# Nanobody designs against an acylphosphatase

The target was an acylphosphatase from Candidatus Peregrinibacteria.

Target sequence: MPARSIHITGKVQNVCFRAAAQEKAKECGLCGWVRNTKQGGVEIYAEGDENALDALEQWCHSGPSAAKVERVTTKEAEQEGLSDFTIAY

Starting nanobody, numbered sequentially rather than by an antibody scheme: QVQLVETGGGLVQAGGSLRLSCAASGNTSNFDDMGWFRQAPGKQRELVAAIASGGNAYYADSVKGRFTISRDNTKGSVYLQMNSLKPEDTAVYYCAADSLEGGGDYEDYWGRGTQVTVSS

Here is the predicted structure of the unmutated complex.
Amino acid sequence: MPARSIHITGKVQNVCFRAAAQEKAKECGLCGWVRNTKQGGVEIYAEGDENALDALEQWCHSGPSAAKVERVTTKEAEQEGLSDFTIAY
Amino acid sequence: QVQLVETGGGLVQAGGSLRLSCAASGNTSNFDDMGWFRQAPGKQRELVAAIASGGNAYYADSVKGRFTISRDNTKGSVYLQMNSLKPEDTAVYYCAADSLEGGGDYEDYWGRGTQVTVSS
Repeated sequence: MPARSIHITGKVQNVCFRAAAQEKAKECGLCGWVRNTKQGGVEIYAEGDENALDALEQWCHSGPSAAKVERVTTKEAEQEGLSDFTIAY
Repeated sequence: QVQLVETGGGLVQAGGSLRLSCAASGNTSNFDDMGWFRQAPGKQRELVAAIASGGNAYYADSVKGRFTISRDNTKGSVYLQMNSLKPEDTAVYYCAADSLEGGGDYEDYWGRGTQVTVSS
């Protein structure tokens, strides 16, 4: 099962990015997690169908309306076998 | 240390309204996003609404148009106005906050929850 690590930079913290990402990931049928990073970005790990991963990654370039995304960087990841998509608060 | 306490839960008939409040104690000056989550028996905890310090809000589809989140940054408080309540809204509602502490680390804070029961 494919998996990706997605790093997002820009004005992406304190804009409800994690909440929106969770909803988008669940809509796409993906499992994984999303968190804020110390460097001011957002990190997503997602696993599931390749087309669903593409849709999530494409959405990350825009994010929620309050976000100003500057860069999205993606790499292949080792699957973790998760059953849900979670966020940190 | 930060503590969050939810109030305002209770029993209400379908179609009714409730207003949840979340009071914070401790240092609230570094709060980032705040939010409300809920968990019904036998189900996973789910997002209800989140709000950034600047006032931008995000709502789960199941509550859009019925619930309104707001916050008071001076108190570190967050509120949830729940209108047009349905039996499906029955759950324990939890307040949560994100915070950037002085070392650049984020910490998650959760309240103990308040029960909301909507009867038909």

All structures and effects on binding described here were computed, not measured.

## CDR3 and CDR1 beside the target's R18

The first design carried D98→S in CDR3, and its predicted grip on the target tightened. The aspartate had formed a salt bridge with the target's R18, hydrogen-bonded to N36 and rested against Y89. Serine kept only a hydrogen bond to R18, while the binder's W110 gained one to the backbone of Y89. Giving up a salt bridge can pay, because charged groups are costly to strip of water, and a small neutral residue may have fitted more easily here. This design became the current lead.

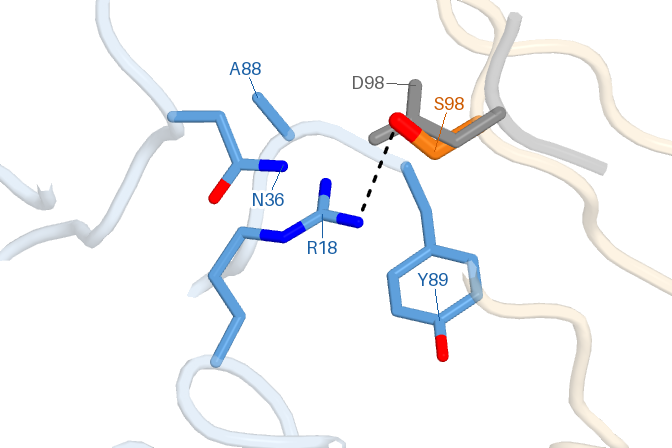
D98→S beside the target's R18, N36 and Y89, with the old side chain in gray, the new one in orange and target residues in blue. These views use one predicted model apiece and draw its polar contacts as dashes; the description keeps to bonds found in a majority of the models.

Under D33→G in CDR1, the computed affinity moved sharply upward. D33 had touched the target's N14, C16 and Y89, hydrogen-bonded to the backbone of V15 and C16, and paired with R18. Glycine offered just a backbone hydrogen bond to N14, and the binder shifted on the target. Its D32 gained a hydrogen bond to N14, F37 reached V15 and L47 reached I87. In exchange, Q44 left the target's D84, A52 left N14, and S53 lost its backbone hydrogen bond to N14. Removing the side chain probably allowed a better overall fit. The current lead now carried both D98→S and D33→G.

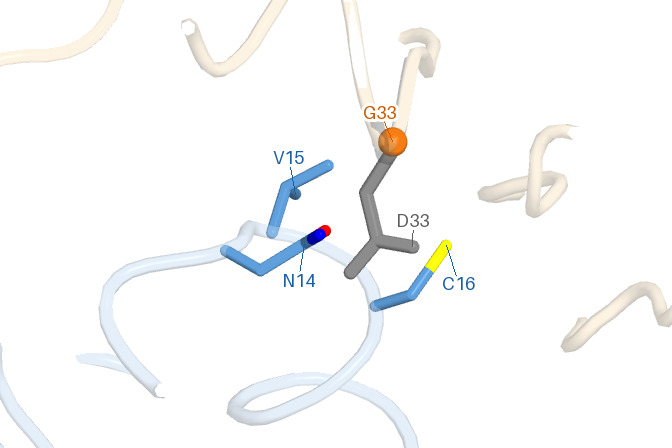
D33→G near the target's N14, V15 and C16, with the old binder laid onto the new pose.

## CDR2 and the target's helical face

With Y58→W, the binder was predicted to perform far worse than the current lead. Y58 had lain against C16, A19 and A20, a patch of small, mostly nonpolar side chains on a target helix. Tryptophan is also aromatic, but the variant had no reliable placement on the target. Its larger double ring may not have fitted where the single ring did.

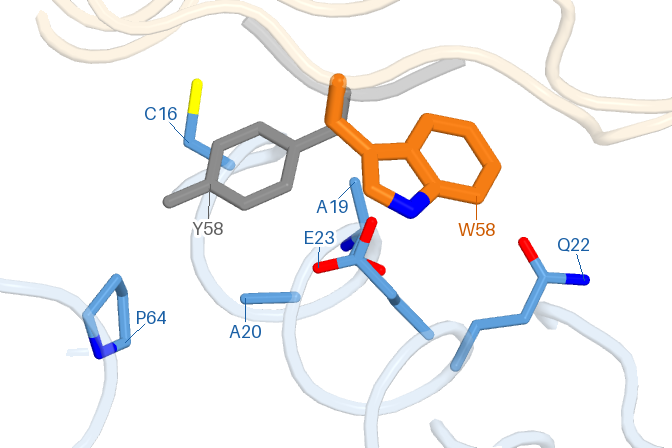
Y58→W laid onto the earlier pose, near the target's C16, A19, A20 and E23.

Modelled binding after Y58→D was also much poorer than that of the current lead. No convincing complex emerged, so there were no new contacts to inspect. Aspartate is short and charged, which presumably made it a poor cover for the target's C16, A19 and A20.

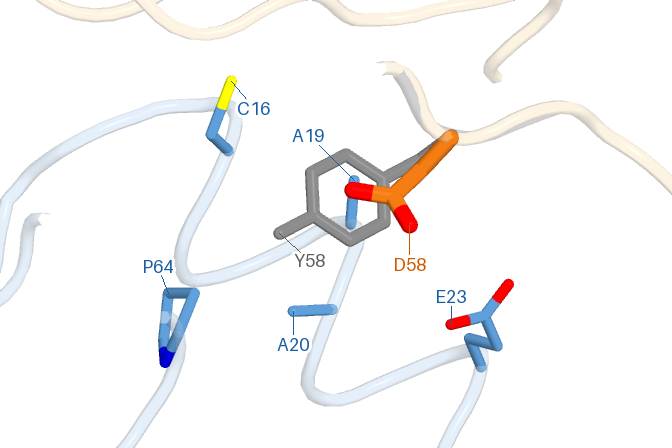
Y58→D laid onto the earlier pose, near the target's C16, A19 and A20.

The Y58→K design was expected to bind far more weakly, and its position on the target was uncertain. Lysine has a long hydrocarbon stem and a charge opposite to that of the target's nearby E23, but it lacks a flat face. Together, these substitutions suggested that the patch preferred a ring of about tyrosine's size.

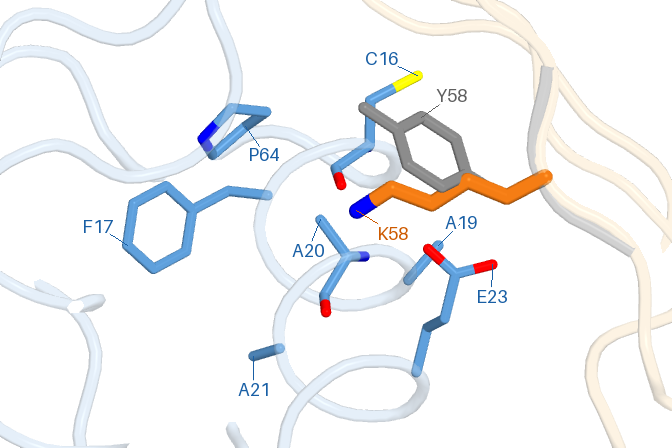
Y58→K laid onto the earlier pose, near the target's C16, A19, A20 and E23.

The predicted grip of the I51→W variant loosened greatly. I51 had only grazed the target's C16, and with tryptophan no dependable binding mode was found. This position usually points into a nanobody's own core, so the added bulk may have disturbed CDR2 instead of extending the interface.

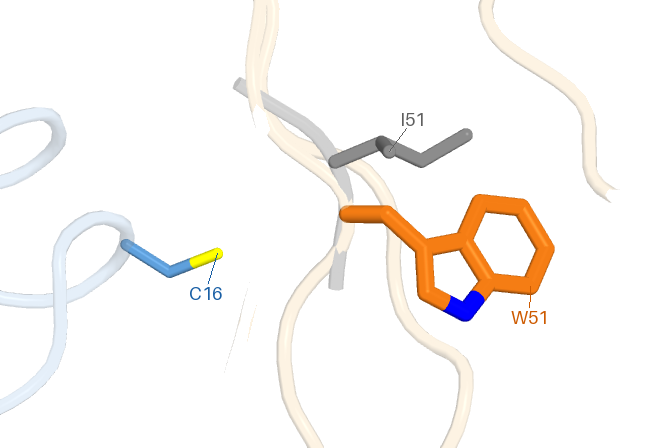
I51→W beside the target's C16.

## CDR3 and CDR2 around Q13, R18 and C16

Under G104→R, the modelled affinity fell steeply. G104, in CDR3, had made no lasting contact with the target, yet the arginine variant could not be placed with confidence. The contacts did not explain this. The loop may have needed glycine's flexibility, or the new positive charge may have been unwelcome near the target's K38.

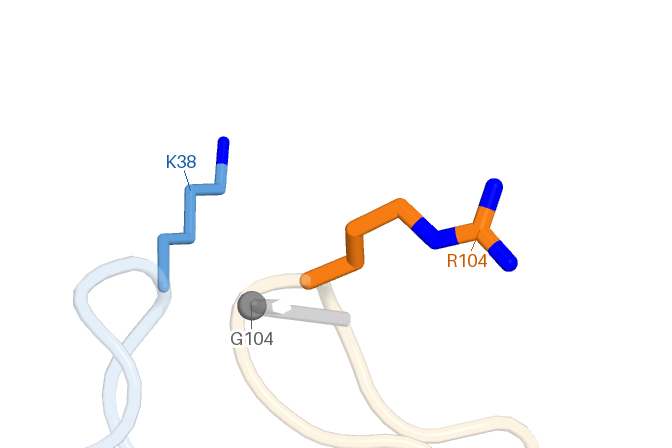
G104→R with the target's K38.

The D108→N variant fared far worse than the current lead in the predictions. In the shifted pose, the binder's D108 formed a salt bridge with the target's R18, which had paired with D98 and D33 in the starting design. Asparagine has nearly the same shape but no charge, and it left the complex poorly defined. The charge was therefore probably what mattered, once the other two aspartates were gone.

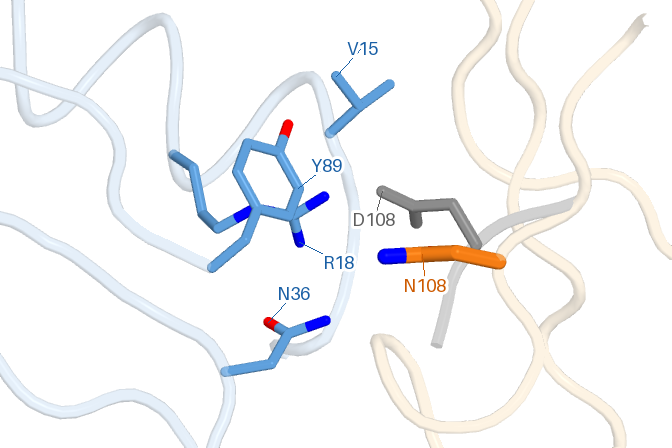
D108→N laid onto the earlier pose, near the target's R18, N36 and Y89.

Computed binding after Y106→Q was worse than that of the current lead. The tyrosine had packed against the target's Q13, whereas glutamine only brushed Q13 and N36. An aromatic ring gives a broad, rigid surface for an amide side chain to lie on, and the slimmer glutamine apparently could not replace it.

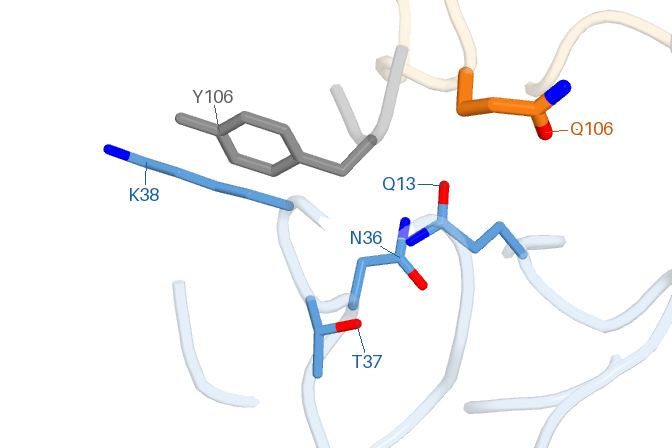
Y106→Q beside the target's Q13 and N36.

The A52→G design, mutated in CDR2, was predicted to bind more weakly. Alanine and glycine both made only glancing contact with the target's C16, so the contacts gave no clear reason. Losing the methyl group may have left a small gap or made the loop more flexible.

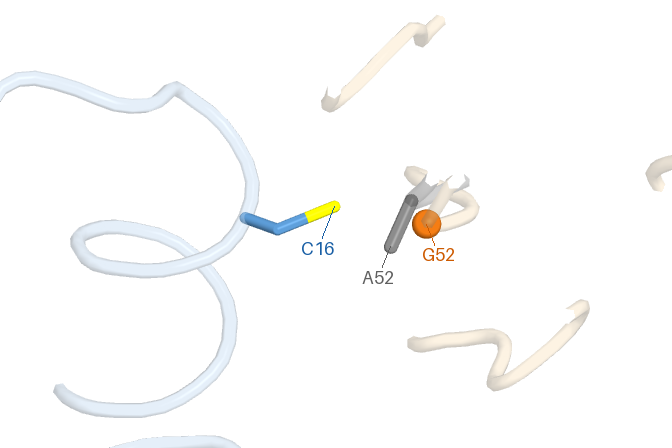
A52→G beside the target's C16.

Back in CDR3, the expected grip of the Y106→M variant loosened considerably. Where tyrosine had rested on the target's Q13, methionine gave no trustworthy arrangement of the two proteins. Since polar glutamine and nonpolar methionine both fell short, the ring's shape seemed more important than polarity alone.

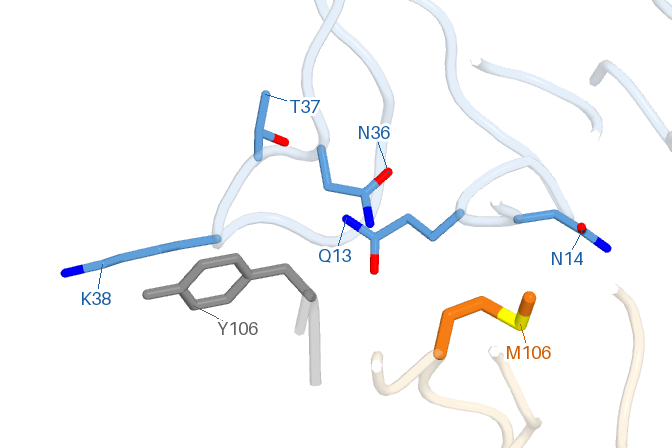
Y106→M laid onto the earlier pose, near the target's Q13, N14 and N36.

## The binder surface facing N14, V15 and C16

Under G33→L, the predicted affinity moved far downward. G33 had hydrogen-bonded to the target's N14 through its backbone, and the leucine variant found no settled pose. Leucine has the backbone groups for such a bond, but its side chain probably prevented the close approach. Glycine had now outperformed both a charged and a nonpolar residue here, which pointed to limited space.

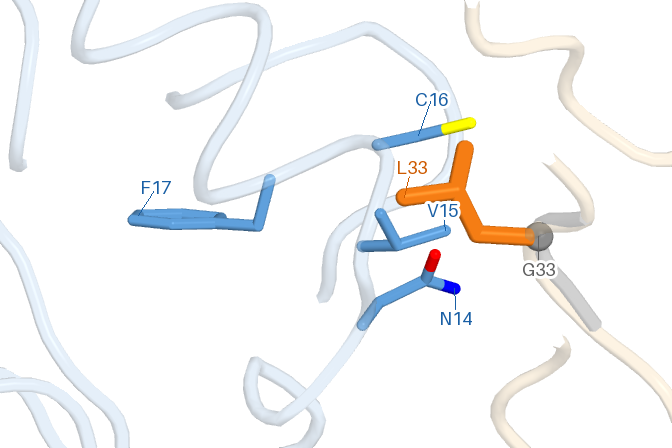
G33→L laid onto the earlier pose, near the target's N14, V15 and C16.

The I51→Y variant was computed to perform much worse than the current lead. Isoleucine's slight contact with the target's C16 gave way to an unresolved binding mode. As with tryptophan, an aromatic ring may have been too bulky for a residue that probably supported CDR2 from within.

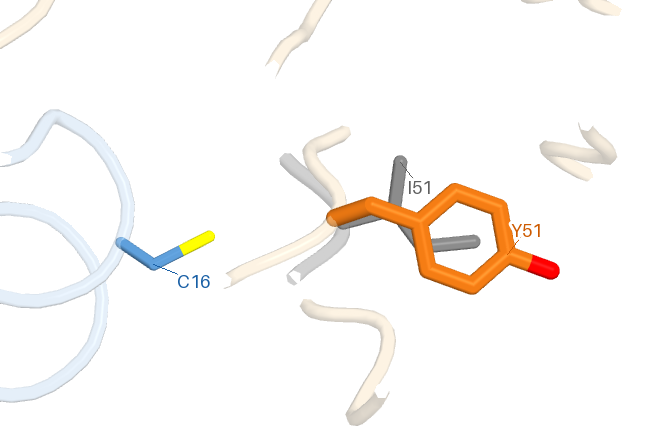
I51→Y laid onto the earlier pose, near the target's C16.

Predicted binding after A50→F was far below that of the current lead. A50, at the start of CDR2, had lightly touched the target's C16 and A19, and phenylalanine produced no credible complex. A light contact need not mean spare room, and the ring probably crowded a patch already covered by the binder's Y58.

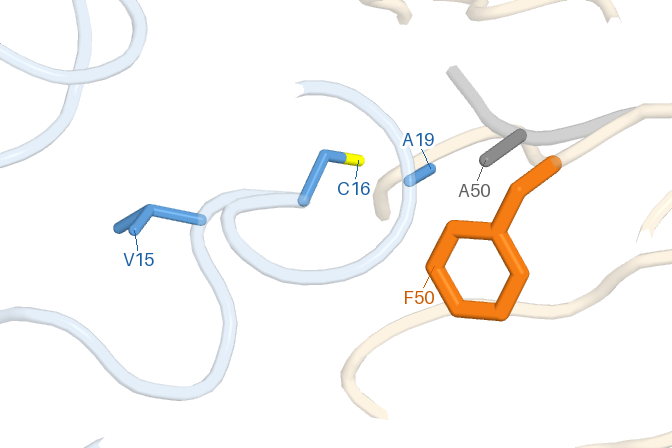
A50→F beside the target's V15, C16 and A19.

The M34→L design was expected to bind much more weakly. M34, in CDR1, had skimmed the target's V15, while leucine made no consistent target contact. The pose shifted, with the binder's D32 losing its packing against N14 and G33 losing its backbone hydrogen bond to the same residue. Position 34 is normally buried in the nanobody fold, so a branched side chain may have displaced its CDR1 neighbors.

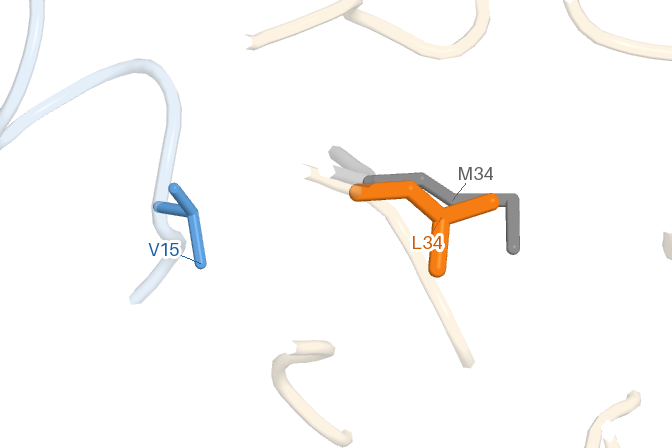
M34→L beside the target's V15.

The modelled grip of the A52→Y variant slackened markedly. Alanine had sat just within reach of the target's C16, and with tyrosine the binder could not be docked reliably. Given that glycine had also done worse, this site seemed to suit a methyl group, with little room for a ring.

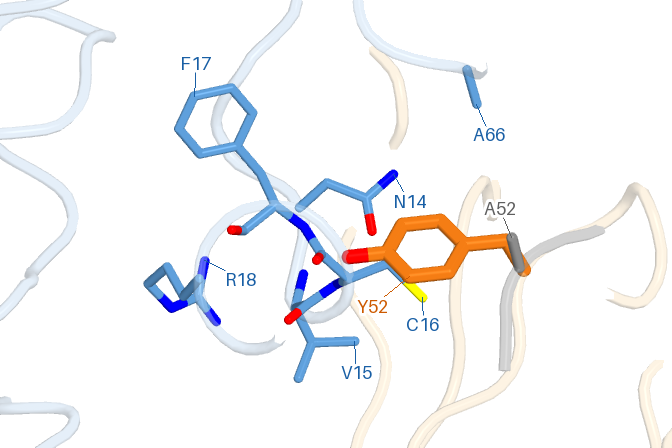
A52→Y laid onto the earlier pose, near the target's N14, V15, C16 and R18.

Under S98→L, the computed affinity dropped a long way. In the current lead, S98 packed against the target's N14 and hydrogen-bonded to the backbone of V15. Leucine is larger and its side chain cannot make that bond, and either difference could explain why no well-defined pose remained.

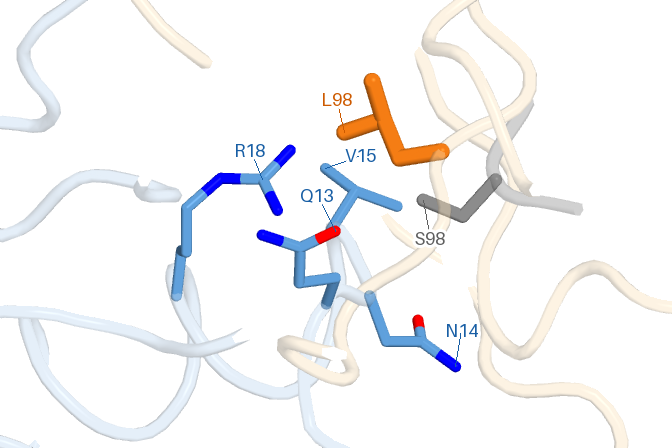
S98→L laid onto the earlier pose, near the target's N14, V15 and R18.

The S98→N variant likewise performed far worse than the current lead in the modelling. Asparagine can form hydrogen bonds, yet no firm pose replaced the one in which serine met the target's N14 and V15. Serine had also been favored over the original aspartate, so the site appeared to need a very small side chain, with polarity alone being insufficient.

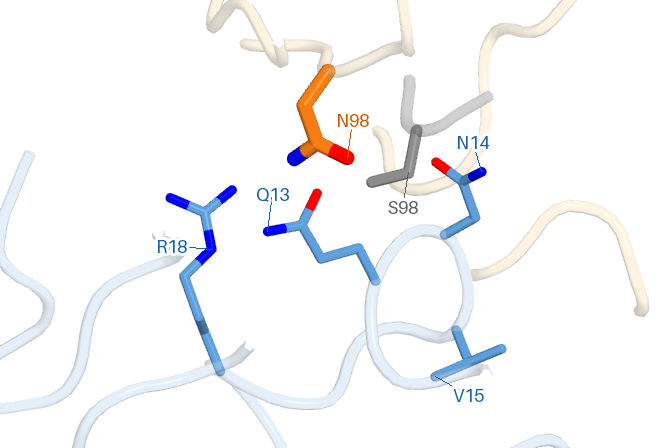
S98→N beside the target's N14, V15 and R18.

Expected binding after A50→L was much worse than that of the current lead. Alanine's faint contacts with the target's C16 and A19 were replaced by an uncertain placement. Leucine, like phenylalanine, offered more nonpolar surface, but probably more volume than this site could accept.

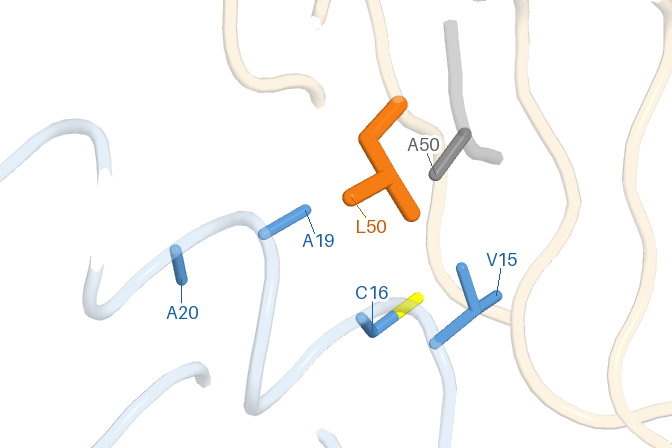
A50→L beside the target's C16, A19 and A20.

## The whole interface

The best design overall carried only D98→S and D33→G. It was predicted to bind far better than the starting nanobody, although confidence in its modelled interface was only moderate.

Final sequence: QVQLVETGGGLVQAGGSLRLSCAASGNTSNFDGMGWFRQAPGKQRELVAAIASGGNAYYADSVKGRFTISRDNTKGSVYLQMNSLKPEDTAVYYCAASSLEGGGDYEDYWGRGTQVTVSS

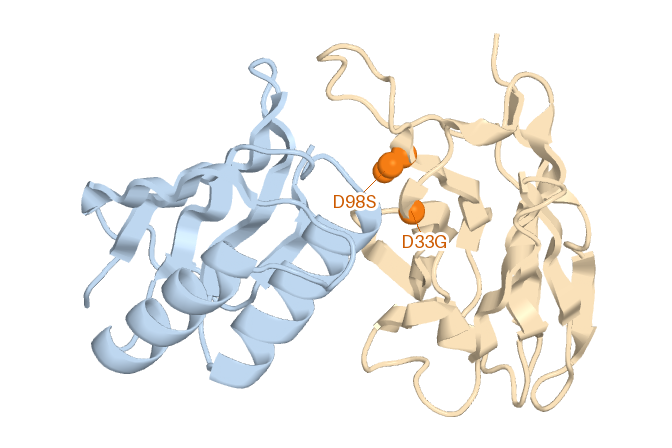
The final complex, with the target in pale blue, the binder in pale orange and the side chains that differ from the start as orange spheres.

The predictions favored a binder that could approach the target's N14, V15 and C16 closely. That meant glycine at binder position 33, bonding to N14 through its backbone, and serine at 98, bonding to the backbone of V15. Alanine was preferred at 50 and 52, and I51 and M34 were best kept, probably because they supported the loops.

Around this center, the predictions favored tyrosine at 58 over the target's C16, A19 and A20, tyrosine at 106 against Q13, and a negative charge at 108 to meet R18. The framework added nonpolar contacts, with F37 on the target's V15 and Y89, L47 on A19 and I87, and W110 on Y89. The binder's D32 and N56 hydrogen-bonded to N14 and S65, respectively. These framework and polar contacts were not tested by mutation.

The changes to avoid, by these predictions, were added bulk at 33, 50, 51, 52 or 98, glycine at 52, leucine at 34, arginine at 104, replacement of either tyrosine and loss of the charge at 108. Close fit appeared to matter more on this target than the number of charged contacts.